The target was the RNA-binding S4 domain-containing protein from Sphingomonadales.

Target sequence: MTSQPVAPAVASLRIDRLLWMLRLAASRGAAQDIVATGHVRRNGQRVTRMAQPVCAGDVLTVPVGRSIRVIALDSLPARRGPAAEAQSHYRDLANHTQEKPIA

Starting nanobody, numbered sequentially: EVKLVESGGGLVQPGGSLRLSCAASGFVSSIIRTAWYRQTPGKQRDLVADIYSDGVIKYGDSVKGRFTISRDNTKNTVYLQMNSLKPEDTAVYYCTAESLRRRGWMTVEQSWGQGTQVTVSS

A model of the two together, with the target as the first chain:
């Protein structure tokens, strides 16, 4: 019987699934639309792919409705649960209602 | 516009201690998270510890109880006290910061230091 140490793997979840599980999007399709805006950032880097892995510890910038939210992701959800369970996985670091520029 | 400079790395024997420093300059009032990552050759960077603007601190599982992150706001410096060092702690340690920016639209920008080598060897 051979037993080898496996290099530690950092648990991750796709950004589109994460947004849905955290109830930051109402559906998987809505989560993908949020990513498609080009305004989602992970640790300051623009997210362009629906499958972008995200990990506990990441700082996410997410447009939600008319607001921009900056959240600290404390843990990964295992499912889309009730709202209180979803909220237990993250903390708001900043929240700003988006204002249109006056041209 | 936030610049980070790490220091305090070096060679140390197993069981020893080092203190890393991450000095921030520039628009430091906008920082919402400062973090230490480490990277060994051929592997992804691992989160070691972070401290958020709301005061919350998180540690990676492999360093809990041995490493301590702290912040001195008068010096704009975040420290990583590393005790009970093991050979598996050998890596380049990077300091990062996430900062709020307004450029017509609120966003977050990330800054990285150049890294400091920590080597734990008998």
């Amino acid at each position: 019987m051979t037993s080898q140490p496996v290099a530690p793997a950092v648990a991750s979840l796709r950004i589109d699934r994460l947004l849905w599980m955290l109830r930051l999007a109402a559906s998987r399709g809505a989560a993908q639309d949020i990513v498609a805006t080009g305004h989602v950032r992970r640790n300051g880097q623009r997210v362009t792919r629906m499958a972008q892995p995200v990990c506990a510890g990441d700082v996410l910038t997410v447009p939600v409705g008319r607001s921009i939210r900056v959240i600290a992701l404390d843990s990964l959800p295992a499912r889309r649960g009730p709202a209180a369970e979803a909220q237990s996985h993250y903390r708001d670091l900043a929240n700003h209602t988006q204002e249109k520029p006056i041209a | 516009e936030v610049k980070l400079v790490e220091s305090g790395g070096g060679l140390v024997q197993p069981g020893g201690s080092l203190r890393l420093s991450c000095a921030a300059s520039g628009f430091v009032s906008s920082i919402i998270r400062t973090a230490w990552y480490r990277q060994t050759p051929g592997k992804q960077r691992d989160l070691v510890a972070d401290i958020y603007s709301d005061g919350v601190i998180k540690y990676g599982d492999s360093v809990k109880g041995r490493f301590t992150i702290s912040r001195d706001n008068t010096k704009n410096t975040v420290y990583l006290q590393m005790n009970s060092l093991k050979p598996e702690d050998t890596a380049v340690y990077y300091c990062t910061a996430e900062s709020l920016r307004r450029r017509g639209w609120m966003t977050v920008e990330q800054s990285w230091g150049q890294g400091t080598q920590v080597t734990v060897s008998s």

All structures and outcomes below were computed predictions, and none was tested by experiment.

When K to R at position 58 was applied, binding was predicted to strengthen. In CDR2, the lysine had formed a salt bridge with target D74, whereas the arginine lay against target G57. Target L93 also changed partners, from binder Y52 to binder I32. The broad guanidinium group may have suited the exposed backbone around that glycine. This mutant became the current lead.

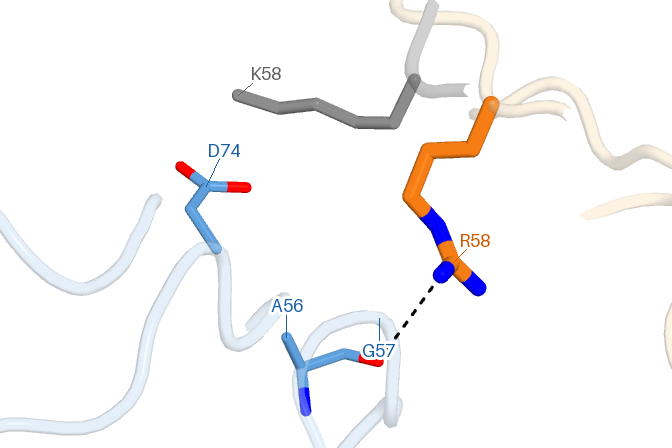
K to R at position 58 beside target A56, G57 and D74, with the old side chain gray, the new one orange and target residues blue. Dashes in these pictures mark polar contacts in a single prediction; the text counts only contacts that most of the models share.

The binder bearing R to N at position 33 and D to S at position 54 was predicted to engage the target far less tightly than the current lead. R33 in CDR1 had rested on target V59, and D54 in CDR2 had formed a salt bridge with target R91. The mutant could not be placed reliably, and the effects of its two edits could not be separated.

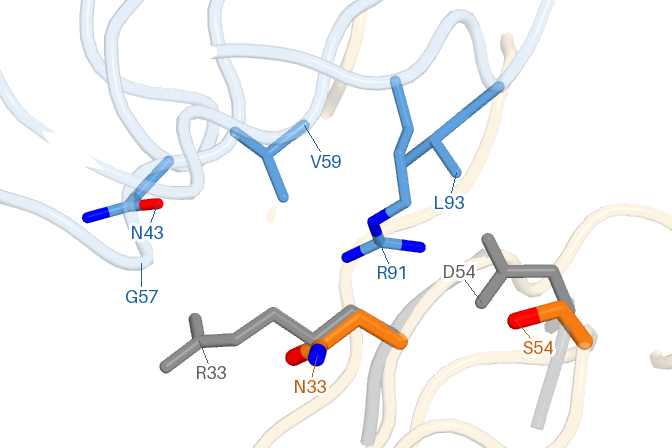
R to N at position 33 and D to S at position 54, overlaid on the earlier pose near target V59 and R91.

For E to L at position 98, predicted affinity improved over the current lead. The CDR3 glutamate had touched target N43; leucine kept that contact and also reached target V59. A nonpolar side chain probably suited the valine better than a charged one, enough to outweigh the loss of hydrogen bonds from binder R102 to target H96 and from binder T107 to target R41. The edit was carried forward.

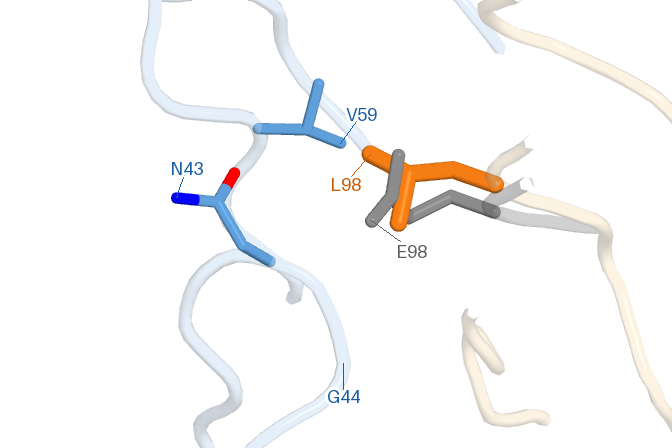
E to L at position 98, with target N43, G44 and V59.

Once I to L at position 32 and D to A at position 54 were introduced, the computed verdict was a severe impairment of binding. I32 in CDR1 had leaned against target L93, and the mutant had no dependable binding orientation. Alanine could not replace the charge facing target R91, although the altered branching at binder position 32 may also have mattered.

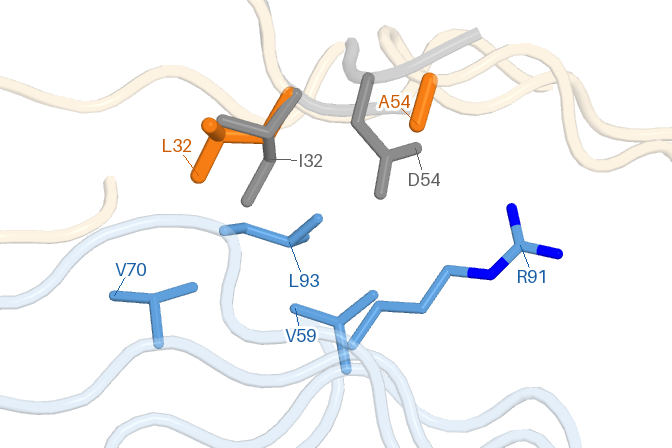
I to L at position 32 and D to A at position 54, with target V59, V70, R91 and L93.

The mutant with D to N at position 54 alone was expected to bind far more weakly than the current lead, and its placement was uncertain. Asparagine has nearly the shape of aspartate but no charge, so the result suggested that the salt bridge to target R91 was central to the interface.

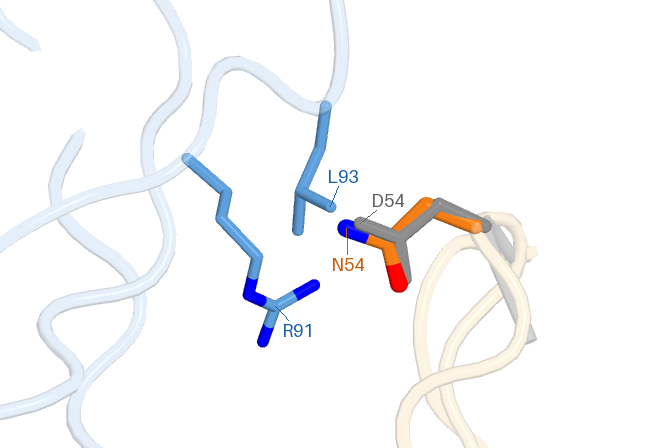
D to N at position 54, overlaid on the earlier pose beside target R91 and L93.

When R to Y at position 58 and W to I at position 105 were applied, modelled binding weakened sharply. Binder R58 had only grazed target A56, G57 and D74 in the current lead, while W105 in CDR3 had hydrogen-bonded to target H39 and packed against it and target I68. No trustworthy complex emerged, and neither edit could be blamed individually.

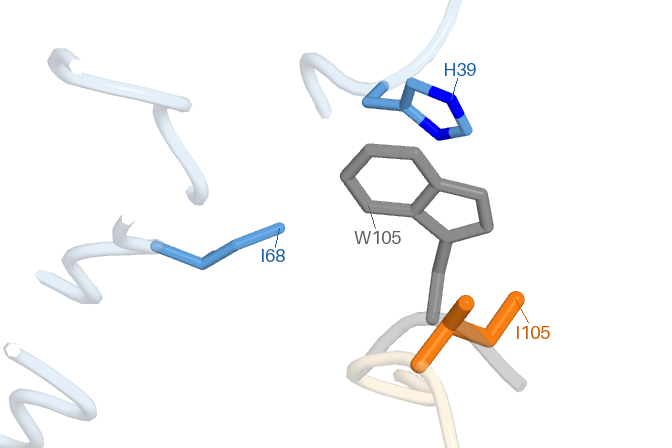
W to I at position 105, overlaid on the earlier pose beside target H39 and I68.

The binder bearing V to W at position 108 was predicted to engage the target about as tightly as the current lead. The CDR3 valine had touched target G44 and V70, and the indole extended that coverage to target R41, V59 and T61. However, binder I32 lost target L93 and binder L100 lost target A94, so gains and losses may have cancelled. Valine was retained.

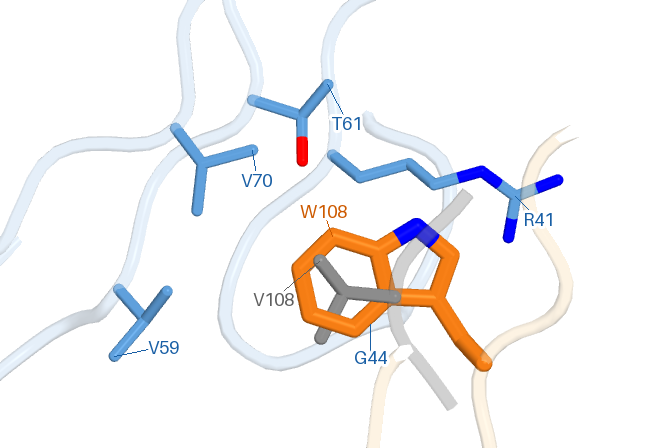
V to W at position 108, with target R41, G44, V59, T61 and V70.

With R to Y at position 102 and W to T at position 105, computed affinity rose above that of the current lead. At CDR3 position 102, both old and new residues merely brushed target H96. Threonine gave up the tryptophan's interactions with target H39 and scarcely reached target I68. The contacts did not explain the gain, which could be credited only to the pair. Both edits were carried forward.

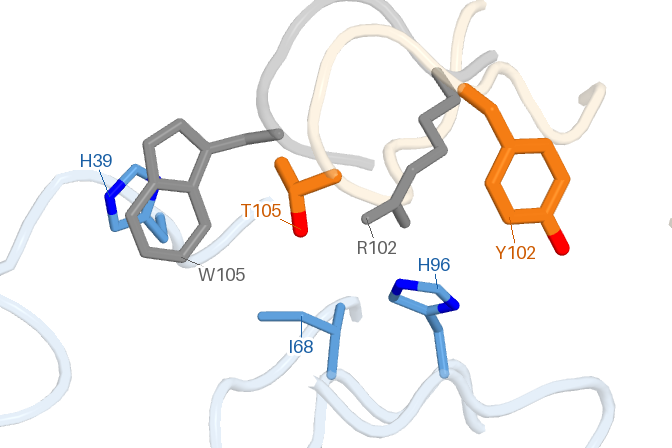
R to Y at position 102 and W to T at position 105, with target H39, I68 and H96.

Introducing L to Y at position 100 brought a predicted impairment of binding. Both side chains met target A94 from CDR3, but with tyrosine, binder M106 lost contact with target A94 and N95, and binder I32 with target L93. The larger ring seemed to disturb other packing along this target strand without finding a new partner.

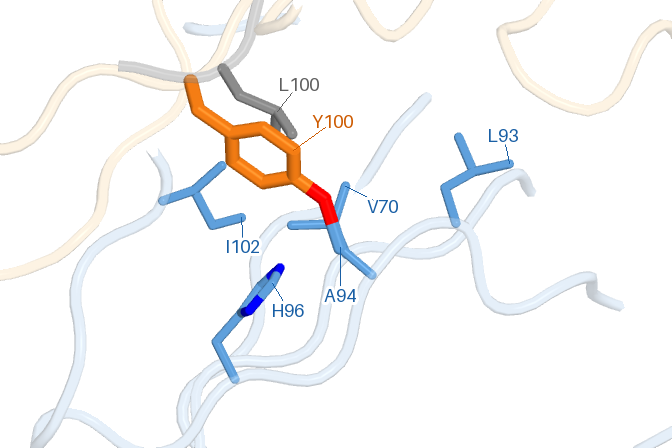
L to Y at position 100, with target V70, L93, A94 and H96.

The mutant combining V to W at position 56 with T to E at position 107 was expected to bind much more weakly than the current lead. V56 in CDR2 had lain against target R91, and T107 in CDR3 had regained its hydrogen bond to target R41. Although glutamate can pair with arginine, no reliable arrangement was found. Either larger side chain might have fitted poorly.

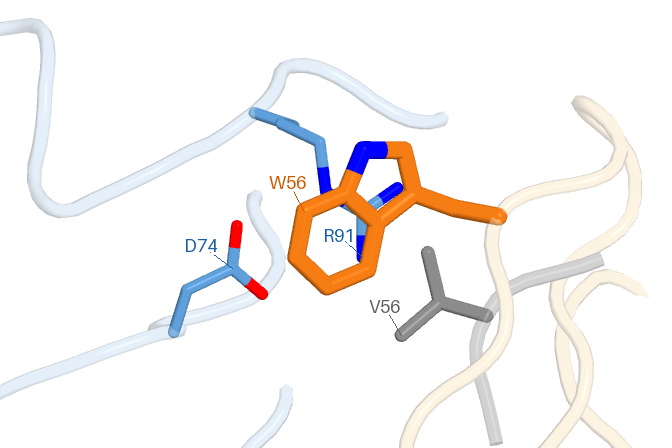
V to W at position 56, with target D74 and R91.

When R to H at position 58 and L to Y at position 100 were applied together, predicted binding weakened greatly. Arginine had hydrogen-bonded to the backbone of target A56 and rested on target G57, whereas histidine only skimmed target D74 and R91. Binder Y100 still met target A94, but binder M106 again lost target A94 and N95. Because tyrosine alone had cost less, the shorter histidine probably added to the damage.

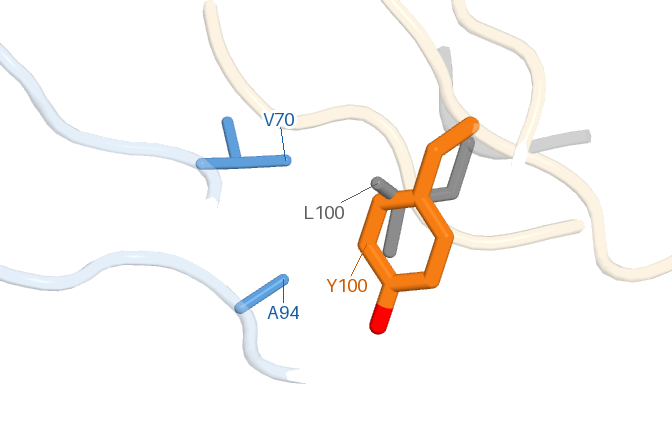
L to Y at position 100, with target V70 and A94.

The binder bearing L to H at position 98 was modelled as holding the target far less tightly than the current lead. Histidine preserved the contacts with target N43 and V59 and added a hydrogen bond to the former. Binder Q110 also reached target N43, while binder V108 lost target G44. Taken with the earlier glutamate, this suggested that nonpolar character mattered more here than hydrogen bonding.

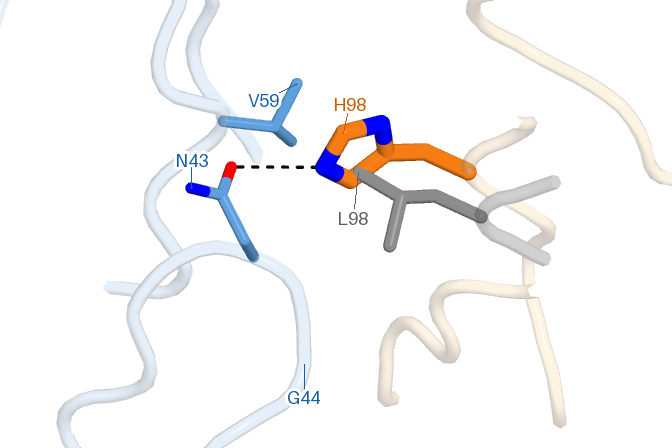
L to H at position 98, with target N43, G44 and V59.

For R to E at position 58 with T to K at position 107, predicted affinity fell far below that of the current lead, and the binder's position was unresolved. Glutamate could not donate arginine's hydrogen bond to the backbone of target A56, and lysine brought a positive charge to the site facing target R41. Either mismatch could have been responsible.

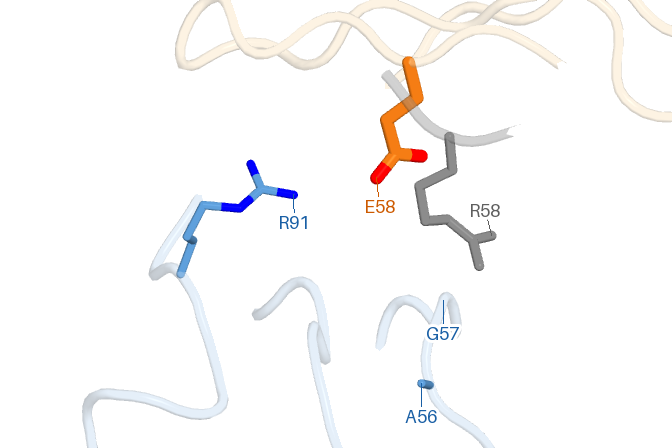
R to E at position 58, with target A56, G57 and R91.

Once D to E at position 54 was introduced, the computed verdict was a large loss of binding. The salt bridge to target R91 survived, but binder Y52 lost its hydrogen bond to the backbone of target G57, and binder V108 parted from target G44. Charge alone was apparently insufficient: the extra methylene may have shifted the binder.

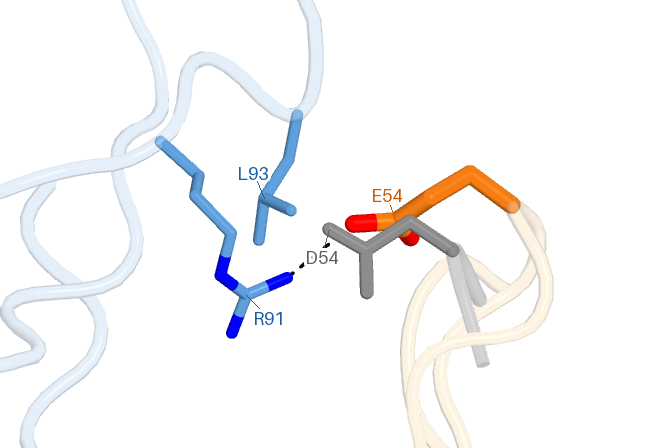
D to E at position 54, with target R91 and L93.

The mutant with V to Y at position 56 was expected to bind more weakly than the current lead. Tyrosine lay against target R91 as valine had, and no other contact changed. An aromatic ring can stack favorably on arginine, but no advantage appeared here, and the contacts left the decline unexplained.

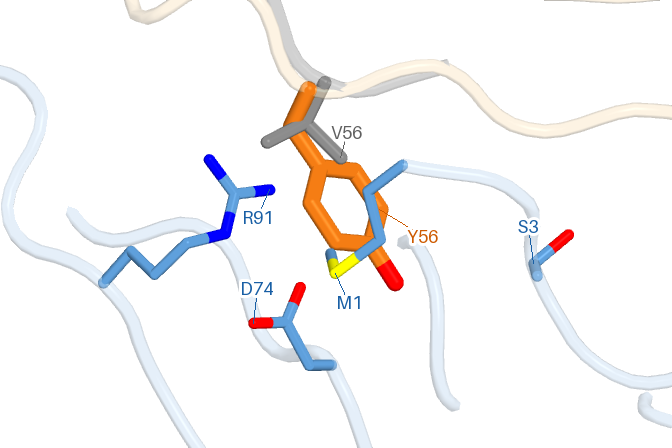
V to Y at position 56, with target M1, S3, D74 and R91.

When D to F at position 54 was applied, binding was predicted to weaken drastically, and no credible complex was obtained. Phenylalanine offered target R91 a bulky, neutral ring in place of a carboxylate, so the result again pointed to a need for a short acidic side chain.

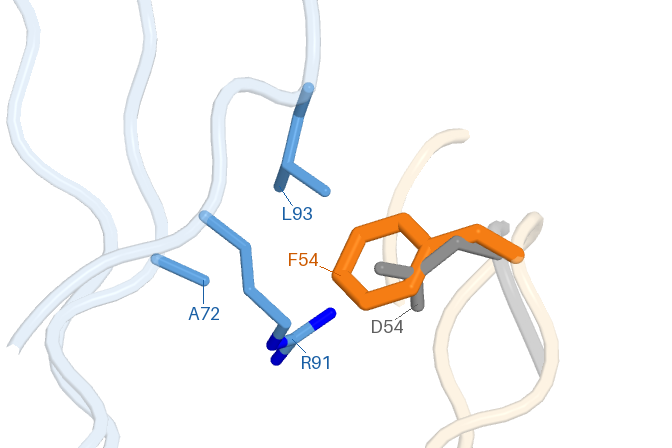
D to F at position 54, overlaid on the earlier pose beside target A72, R91 and L93.

The binder bearing V to I at position 108 was predicted to engage the target far less tightly than the current lead. Isoleucine kept the contacts with target G44 and V70 and added target V59, which did not account for the loss. Nor could size alone, since tryptophan had been tolerated in an earlier lead.

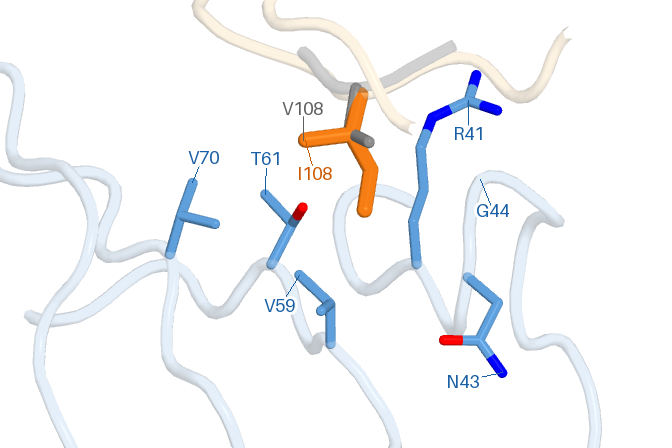
V to I at position 108, with target G44, V59 and V70.

The best design overall combined K to R at position 58, E to L at position 98, R to Y at position 102 and W to T at position 105. It was predicted to bind far better than the starting nanobody, and its interface was modelled with confidence.

Final sequence: EVKLVESGGGLVQPGGSLRLSCAASGFVSSIIRTAWYRQTPGKQRDLVADIYSDGVIRYGDSVKGRFTISRDNTKNTVYLQMNSLKPEDTAVYYCTALSLRYRGTMTVEQSWGQGTQVTVSS

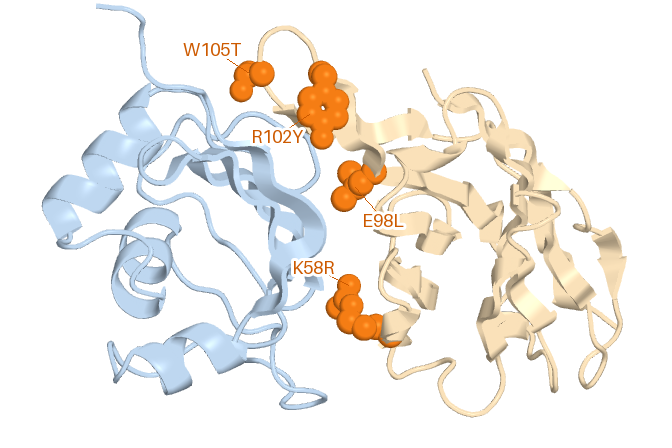
The whole final complex, with the target pale blue, the binder pale orange and side chains differing from the start as orange spheres.

Overall, the predictions favored a binder with aspartate at position 54, opposite target R91, where both charge and length appeared to matter. Nearby, they favored arginine at binder position 58, against the backbone of target A56 and G57, and valine over tyrosine at binder position 56. Binder Y52, never varied, hydrogen-bonded to target G57 and covered target V59 and A72, while binder I32 met target L93.

In CDR3, the predictions favored leucine at position 98 against target N43 and V59, and leucine at position 100 against target A94. Valine sufficed at position 108, beside target G44 and V70. Binder M106 spanned target I68 and A94 to H96, and binder T107 hydrogen-bonded to target R41, although neither was tested in isolation. Binder Y102 and T105 were favored as a pair despite making little contact. The edits predicted to be best avoided were any tested replacement of binder D54, a polar or charged residue at 98, tyrosine at 56 or 100, and isoleucine at 108, even where they added contacts.